The starting design is an 89-residue minibinder that lays its second and fourth helices against a PqqD family protein from an Elusimicrobiota bacterium.

Target sequence: MIYNQGMGYKPKKGLAHREIDGSVYIVDAAGSRLHRLNGTGSFIWKNLASGKTPGSIAAALRKEFEVSGEEASADTEDFIRELEKAGLVEEK

Starting binder sequence: NNVMSEESLDKFLKEARELIEKGKGKEALIKALEYVFEFLKELKGKAPKEFLKRVRKILKEVFEELKKEGFKEEVEEVGGIIMVILAKI

Helix 2 covers the target's Ile20, Tyr25 and Leu34, with salt bridges from binder Lys26 to target Asp21 and from binder Glu34 to target Arg36. Helix 4 rests on the target's Ala16, Val27, Ala29 and Ser32, while its Glu73, Glu74 and Glu77 pair with target Arg18. All structures and binding outcomes here are computational estimates, and none has been measured.

## Round 1: position 33

The edit p.Leu33Val shortens a binder side chain that leans on target Tyr25. Predicted binding is reduced, and no reliable pose emerges. Valine may lack the reach needed in this setting.

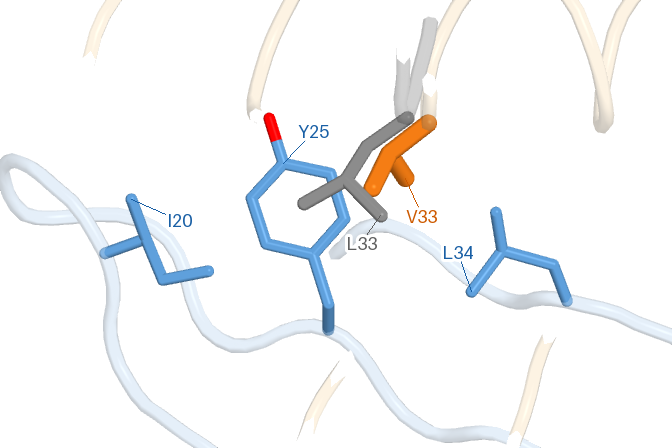
The edit p.Leu33Val, overlaid on the starting pose near target Ile20, Tyr25 and Leu34, with the old side chain gray, the new one orange and target residues blue. These views use one predicted model apiece and draw its polar contacts as dashes; a bond that most other predictions lack is treated as absent in the text.

## Round 2: position 36

Binder Val36 touches target Leu34, and p.Val36Phe puts a ring there. This is predicted to be deleterious. The complex cannot be modelled with confidence, perhaps because a rigid ring is hard to accommodate.

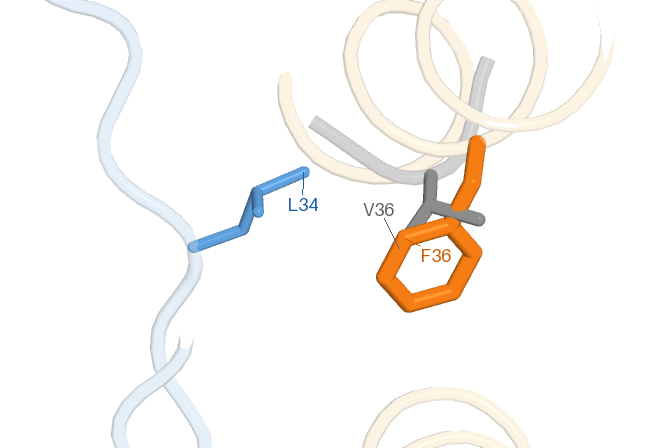
The edit p.Val36Phe beside target Leu34.

## Round 3: position 37

The edit p.Phe37Gly removes another side chain resting on target Leu34. The result is a large predicted gain, and the variant becomes the current lead.

Glycine only grazes Leu34, but binder Leu33 and Ile82 now reach it, and binder Leu40 forms a backbone hydrogen bond with target Arg33. The Glu34 salt bridge to target Arg36 is lost. The ring probably propped the surfaces apart.

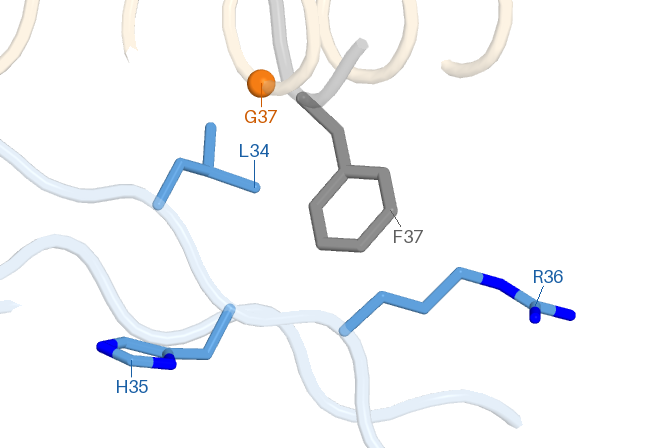
The edit p.Phe37Gly with target Leu34, His35 and Arg36.

## Round 4: positions 30 and 77

In p.Ile30Thr + p.Glu77Tyr, the isoleucine being replaced contacts target Ile20 and Asp21, and the glutamate pairs with target Arg18. The variant comes out far behind in the prediction, with its placement uncertain. Lost hydrophobic cover, lost charge or the tyrosine's bulk could each contribute.

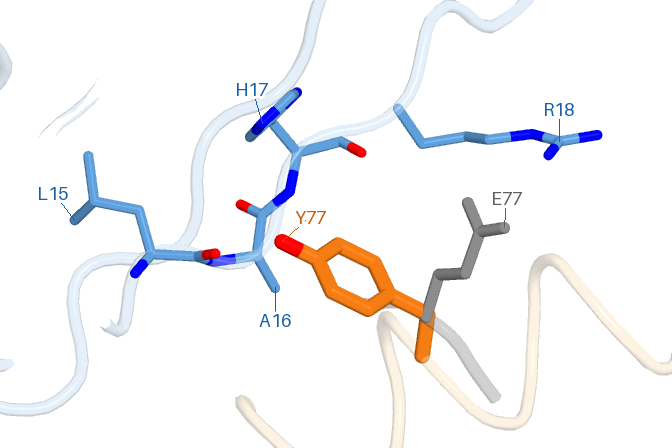
The edit p.Glu77Tyr, overlaid on the lead's pose near target Ala16, His17 and Arg18.

## Round 5: positions 29 and 37

The pair p.Leu29Phe + p.Gly37Phe replaces a leucine lying against target Ile20 and the glycine skimming target Leu34. Predicted affinity is much lower.

Both rings touch those same partners. The contacts gained in round 3 disappear and the salt bridge to target Arg36 returns. This reversal points to Phe37, although Phe29 may share responsibility.

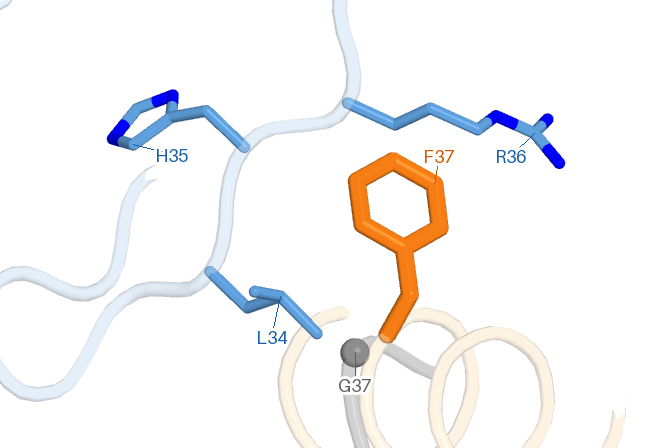
The edit p.Gly37Phe with target Leu34, His35 and Arg36.

## Round 6: positions 78 and 81

Binder Val78 touches target Ala16 and Val27, and Ile81 sits over target Val27 and Ala29. With p.Val78Tyr + p.Ile81Phe, the predicted loss is large. No convincing complex results, suggesting that two rings on neighbouring helical turns crowd this surface.

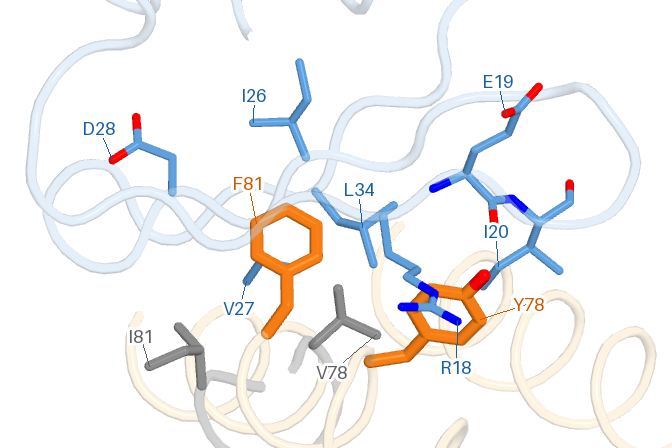
The edits p.Val78Tyr + p.Ile81Phe, overlaid on the lead's pose near target Arg18, Ile20 and Val27.

## Round 7: positions 77 and 78

The combination p.Glu77Thr + p.Val78Leu alters one partner of target Arg18 and the valine over target Ala16 and Val27. It is predicted to be beneficial, and both edits enter the current lead.

Thr77 still touches Arg18, without the salt bridge. Leu78 keeps the valine's contacts and extends to target His17 and Arg18, while binder Lys88 gains a hydrogen bond to target Ser32. Fuller packing plausibly outweighs the lost charge, though neither edit is tested alone.

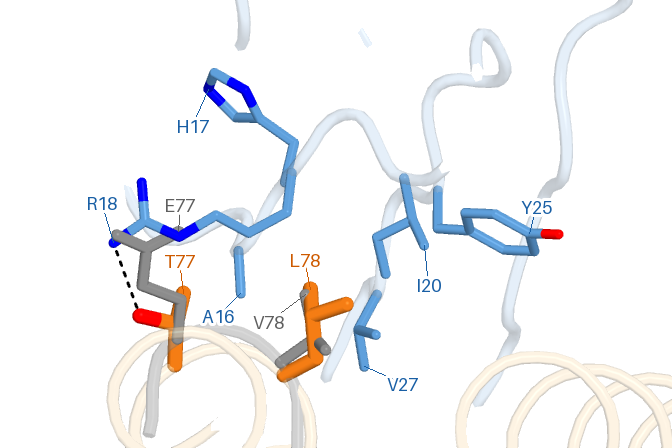
The edits p.Glu77Thr + p.Val78Leu among target Ala16, His17, Arg18 and Val27.

## Round 8: positions 40 and 81

Next, p.Leu40Gln + p.Ile81Val changes the leucine that contacts and backbone-bonds with target Arg33, and the isoleucine over target Val27 and Ala29. Predicted binding is sharply reduced, and the pose is unresolved. Polar glutamine may be a poor replacement for leucine's nonpolar contact, but the two effects cannot be separated.

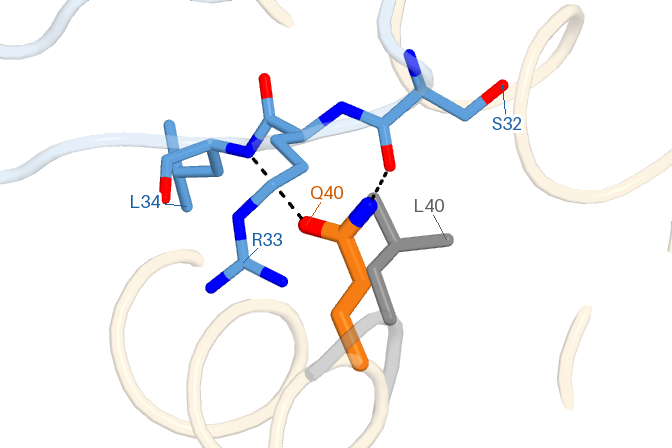
The edit p.Leu40Gln beside target Ser32, Arg33 and Leu34.

## Round 9: positions 37 and 78

The edits p.Gly37Phe + p.Leu78Val restore starting residues at the glycine near target Leu34 and the leucine spanning target Ala16, His17, Arg18 and Val27. The variant falls far behind in the prediction and has no dependable pose. Renewed crowding at 37 would agree with rounds 3 and 5, and shorter reach at 78 may add to it.

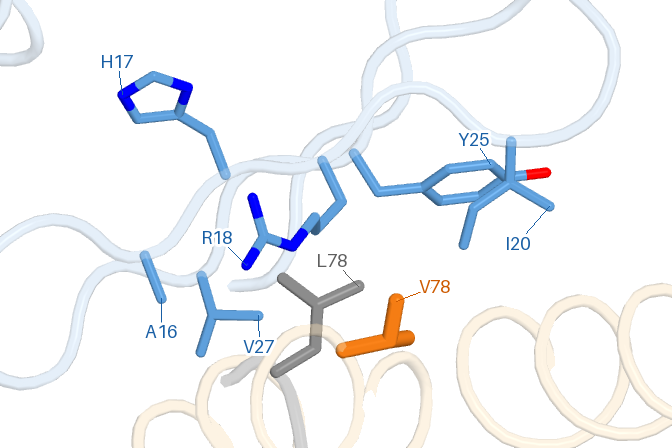
The edit p.Leu78Val, overlaid on the lead's pose near target Ala16, His17, Arg18 and Val27.

## Round 10: positions 29 and 33

Binder Leu29 meets target Ile20, and Leu33 lies across target Tyr25 and Leu34. Introducing p.Leu29Arg + p.Leu33Ile is predicted to be strongly deleterious. The model finds no secure placement. A charge beside Ile20 or the altered shape at 33 could disturb this hydrophobic patch.

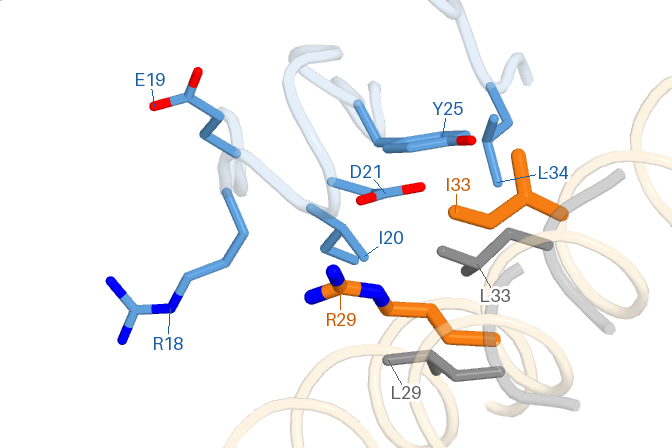
The edits p.Leu29Arg + p.Leu33Ile, overlaid on the lead's pose near target Ile20, Tyr25 and Leu34.

## Round 11: positions 78 and 81

The pair p.Leu78Phe + p.Ile81Ala enlarges the residue over target Ala16, His17, Arg18 and Val27, and shrinks the one over target Val27 and Ala29. Predicted affinity is higher, so this becomes the current lead.

Phe78 adds target Ile20 and Tyr25 to the leucine's partners, while Ala81 touches only Val27. Binder Lys88 gains a hydrogen bond to the backbone of target Ala30, although some contacts go, including Leu40's bond to target Arg33. In contrast to round 6, the ring has a small neighbour, which may let it settle.

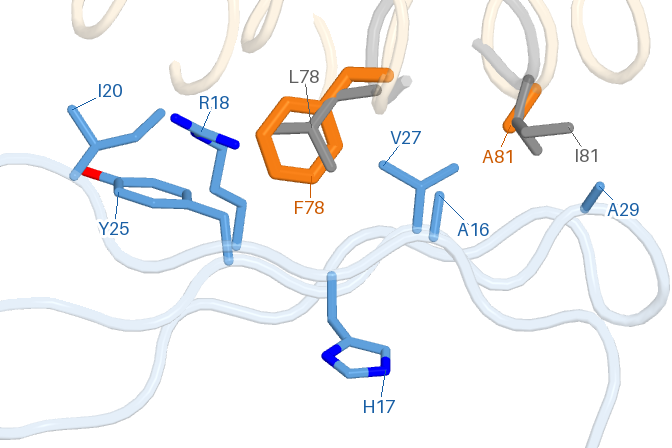
The edits p.Leu78Phe + p.Ile81Ala among target Arg18, Ile20, Tyr25, Val27 and Ala29.

## Round 12: positions 33 and 78

With p.Leu33Val + p.Phe78Val, valines replace the leucine on target Tyr25 and Leu34 and the ring stretching from target Ala16 to Val27. Predicted binding is essentially unchanged, and the current lead stays.

Val33 keeps both partners, while Val78 retains only target His17, Arg18 and Val27. New contacts from binder Ile30, Ile82 and Val84 may compensate, though others fade. Given round 1, valine's effect at 33 seems to depend on its surroundings.

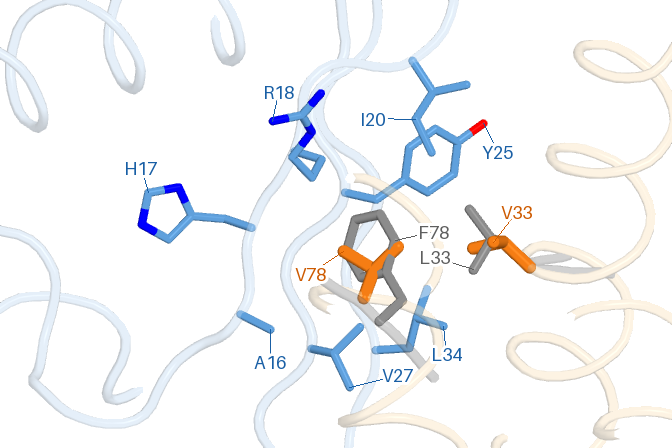
The edits p.Leu33Val + p.Phe78Val with target Arg18, Tyr25, Val27 and Leu34.

## Round 13: positions 78 and 81

The edits p.Phe78Val + p.Ala81Leu remove that same ring and enlarge the alanine touching target Val27. A large predicted loss follows, with no trustworthy pose. Since Val78 is tolerated in round 12, Leu81 is the likelier cause. Size alone cannot explain this, because earlier leads carry isoleucine there.

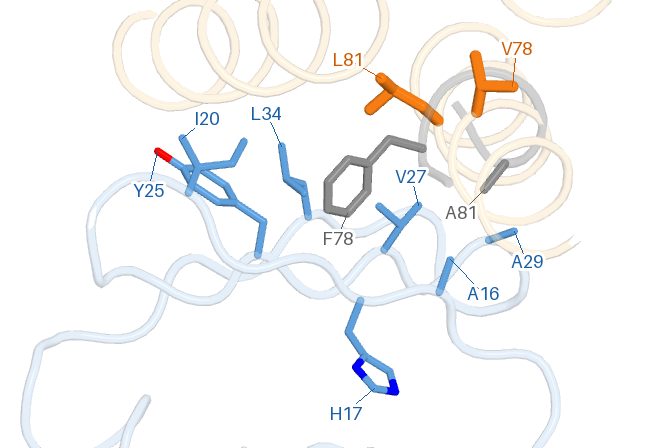
The edits p.Phe78Val + p.Ala81Leu near target Ile20, Tyr25, Val27 and Ala29.

## Round 14: position 33

The single edit p.Leu33Ile reshapes the side chain on target Tyr25 and Leu34. Predicted affinity is far lower.

Ile33 keeps both partners, but binder Lys26 loses its salt bridge to target Asp21 and binder Leu40 leaves target Arg33. Helix 2 may have shifted. The contacts do not explain why valine, similarly branched, is tolerated in round 12.

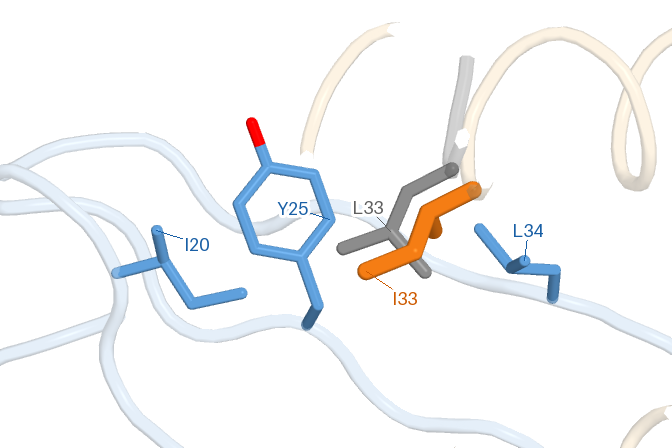
The edit p.Leu33Ile with target Ile20, Tyr25 and Leu34.

## Round 15: positions 33 and 36

Binder Leu33 and Val36 both touch target Leu34, and Leu33 also meets target Tyr25. The pair p.Leu33Met + p.Val36Met is predicted to be neutral and is not carried forward.

Met33 keeps only Tyr25, Met36 just brushes Leu34, and binder Ile30 regains target Asp21. Flexible methionines probably adapt to the space without improving the fit.

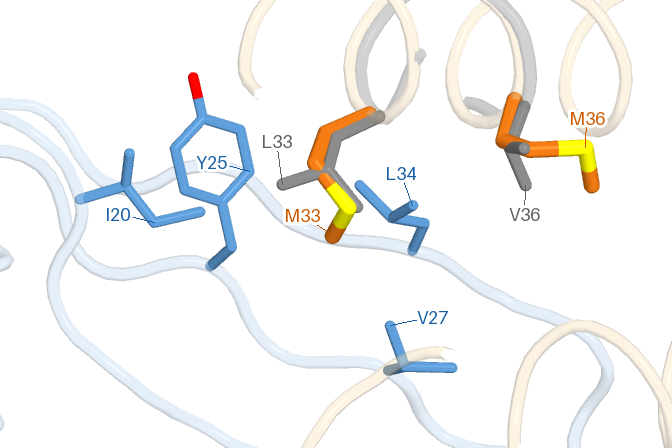
The edits p.Leu33Met + p.Val36Met near target Tyr25, Val27 and Leu34.

## Round 16: position 85

The edit p.Ile85Tyr replaces a side chain nestled against target Ala29 and Ser32. It comes out far behind in the prediction.

Tyr85 touches Ala29 and hydrogen-bonds to Ser32. However, binder Val36 leaves target Leu34, Ala81 leaves target Val27, and Lys88 loses its bond to the backbone of target Ala29. Despite some new contacts elsewhere, the ring appears to displace more than it contributes.

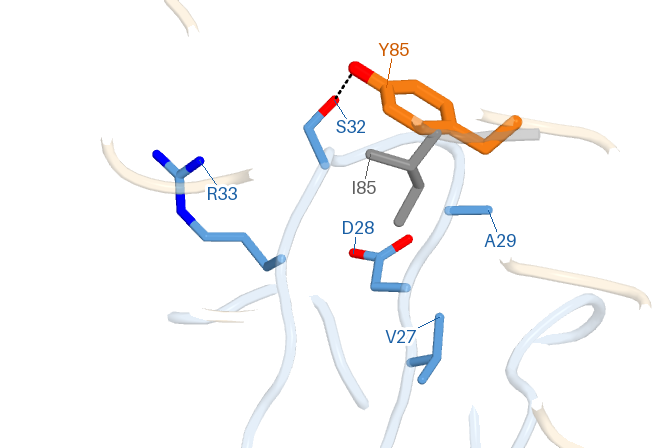
The edit p.Ile85Tyr beside target Val27, Ala29 and Ser32.

## What the target favors

The best design is the lead from round 11, carrying p.Phe37Gly + p.Glu77Thr + p.Val78Phe + p.Ile81Ala. Its interface is confidently modelled, and its predicted binding is greatly improved over the start.

Final binder sequence: NNVMSEESLDKFLKEARELIEKGKGKEALIKALEYVGEFLKELKGKAPKEFLKRVRKILKEVFEELKKEGFKEEVETFGGAIMVILAKI

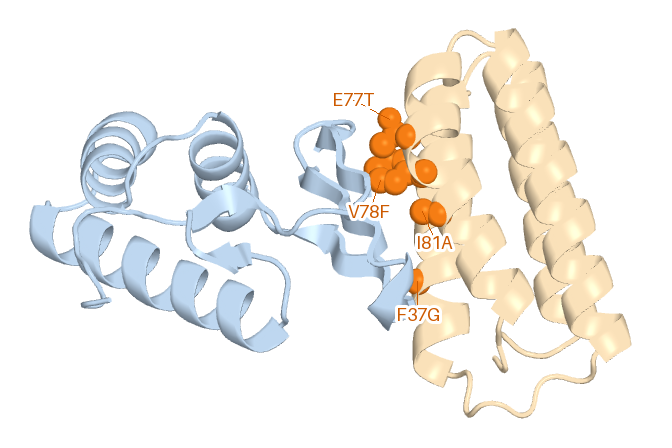
The final complex, with the target pale blue, the binder pale orange and side chains that differ from the start as orange spheres.

The predictions favor close hydrophobic packing over the target's Ile20, Tyr25, Val27 and Leu34. On binder helix 2, that means aliphatic residues at 29, 30, 33, 36 and 40, with leucine a dependable choice at 33. Glycine at 37 gives the clearest predicted gain from a single edit. On helix 4, Phe78 with Ala81 covers the target's strands broadly, although a design with valines at 33 and 78 does about as well. Ile82 and Ile85 complete the nonpolar face.

Around this core, the favored design pairs binder Lys26 with target Asp21, Glu34 with target Arg36, and Glu73 and Glu74 with target Arg18. Binder Lys88 bonds to the backbone of target Ala29 and Ala30, and position 77 need not be charged.

The predictions disfavor phenylalanine at 36 or 37, isoleucine at 33 and tyrosine at 85. On the weaker evidence of paired edits, they also discourage leucine at 81, rings at both 78 and 81, and polar or charged replacements at 29, 30 and 40.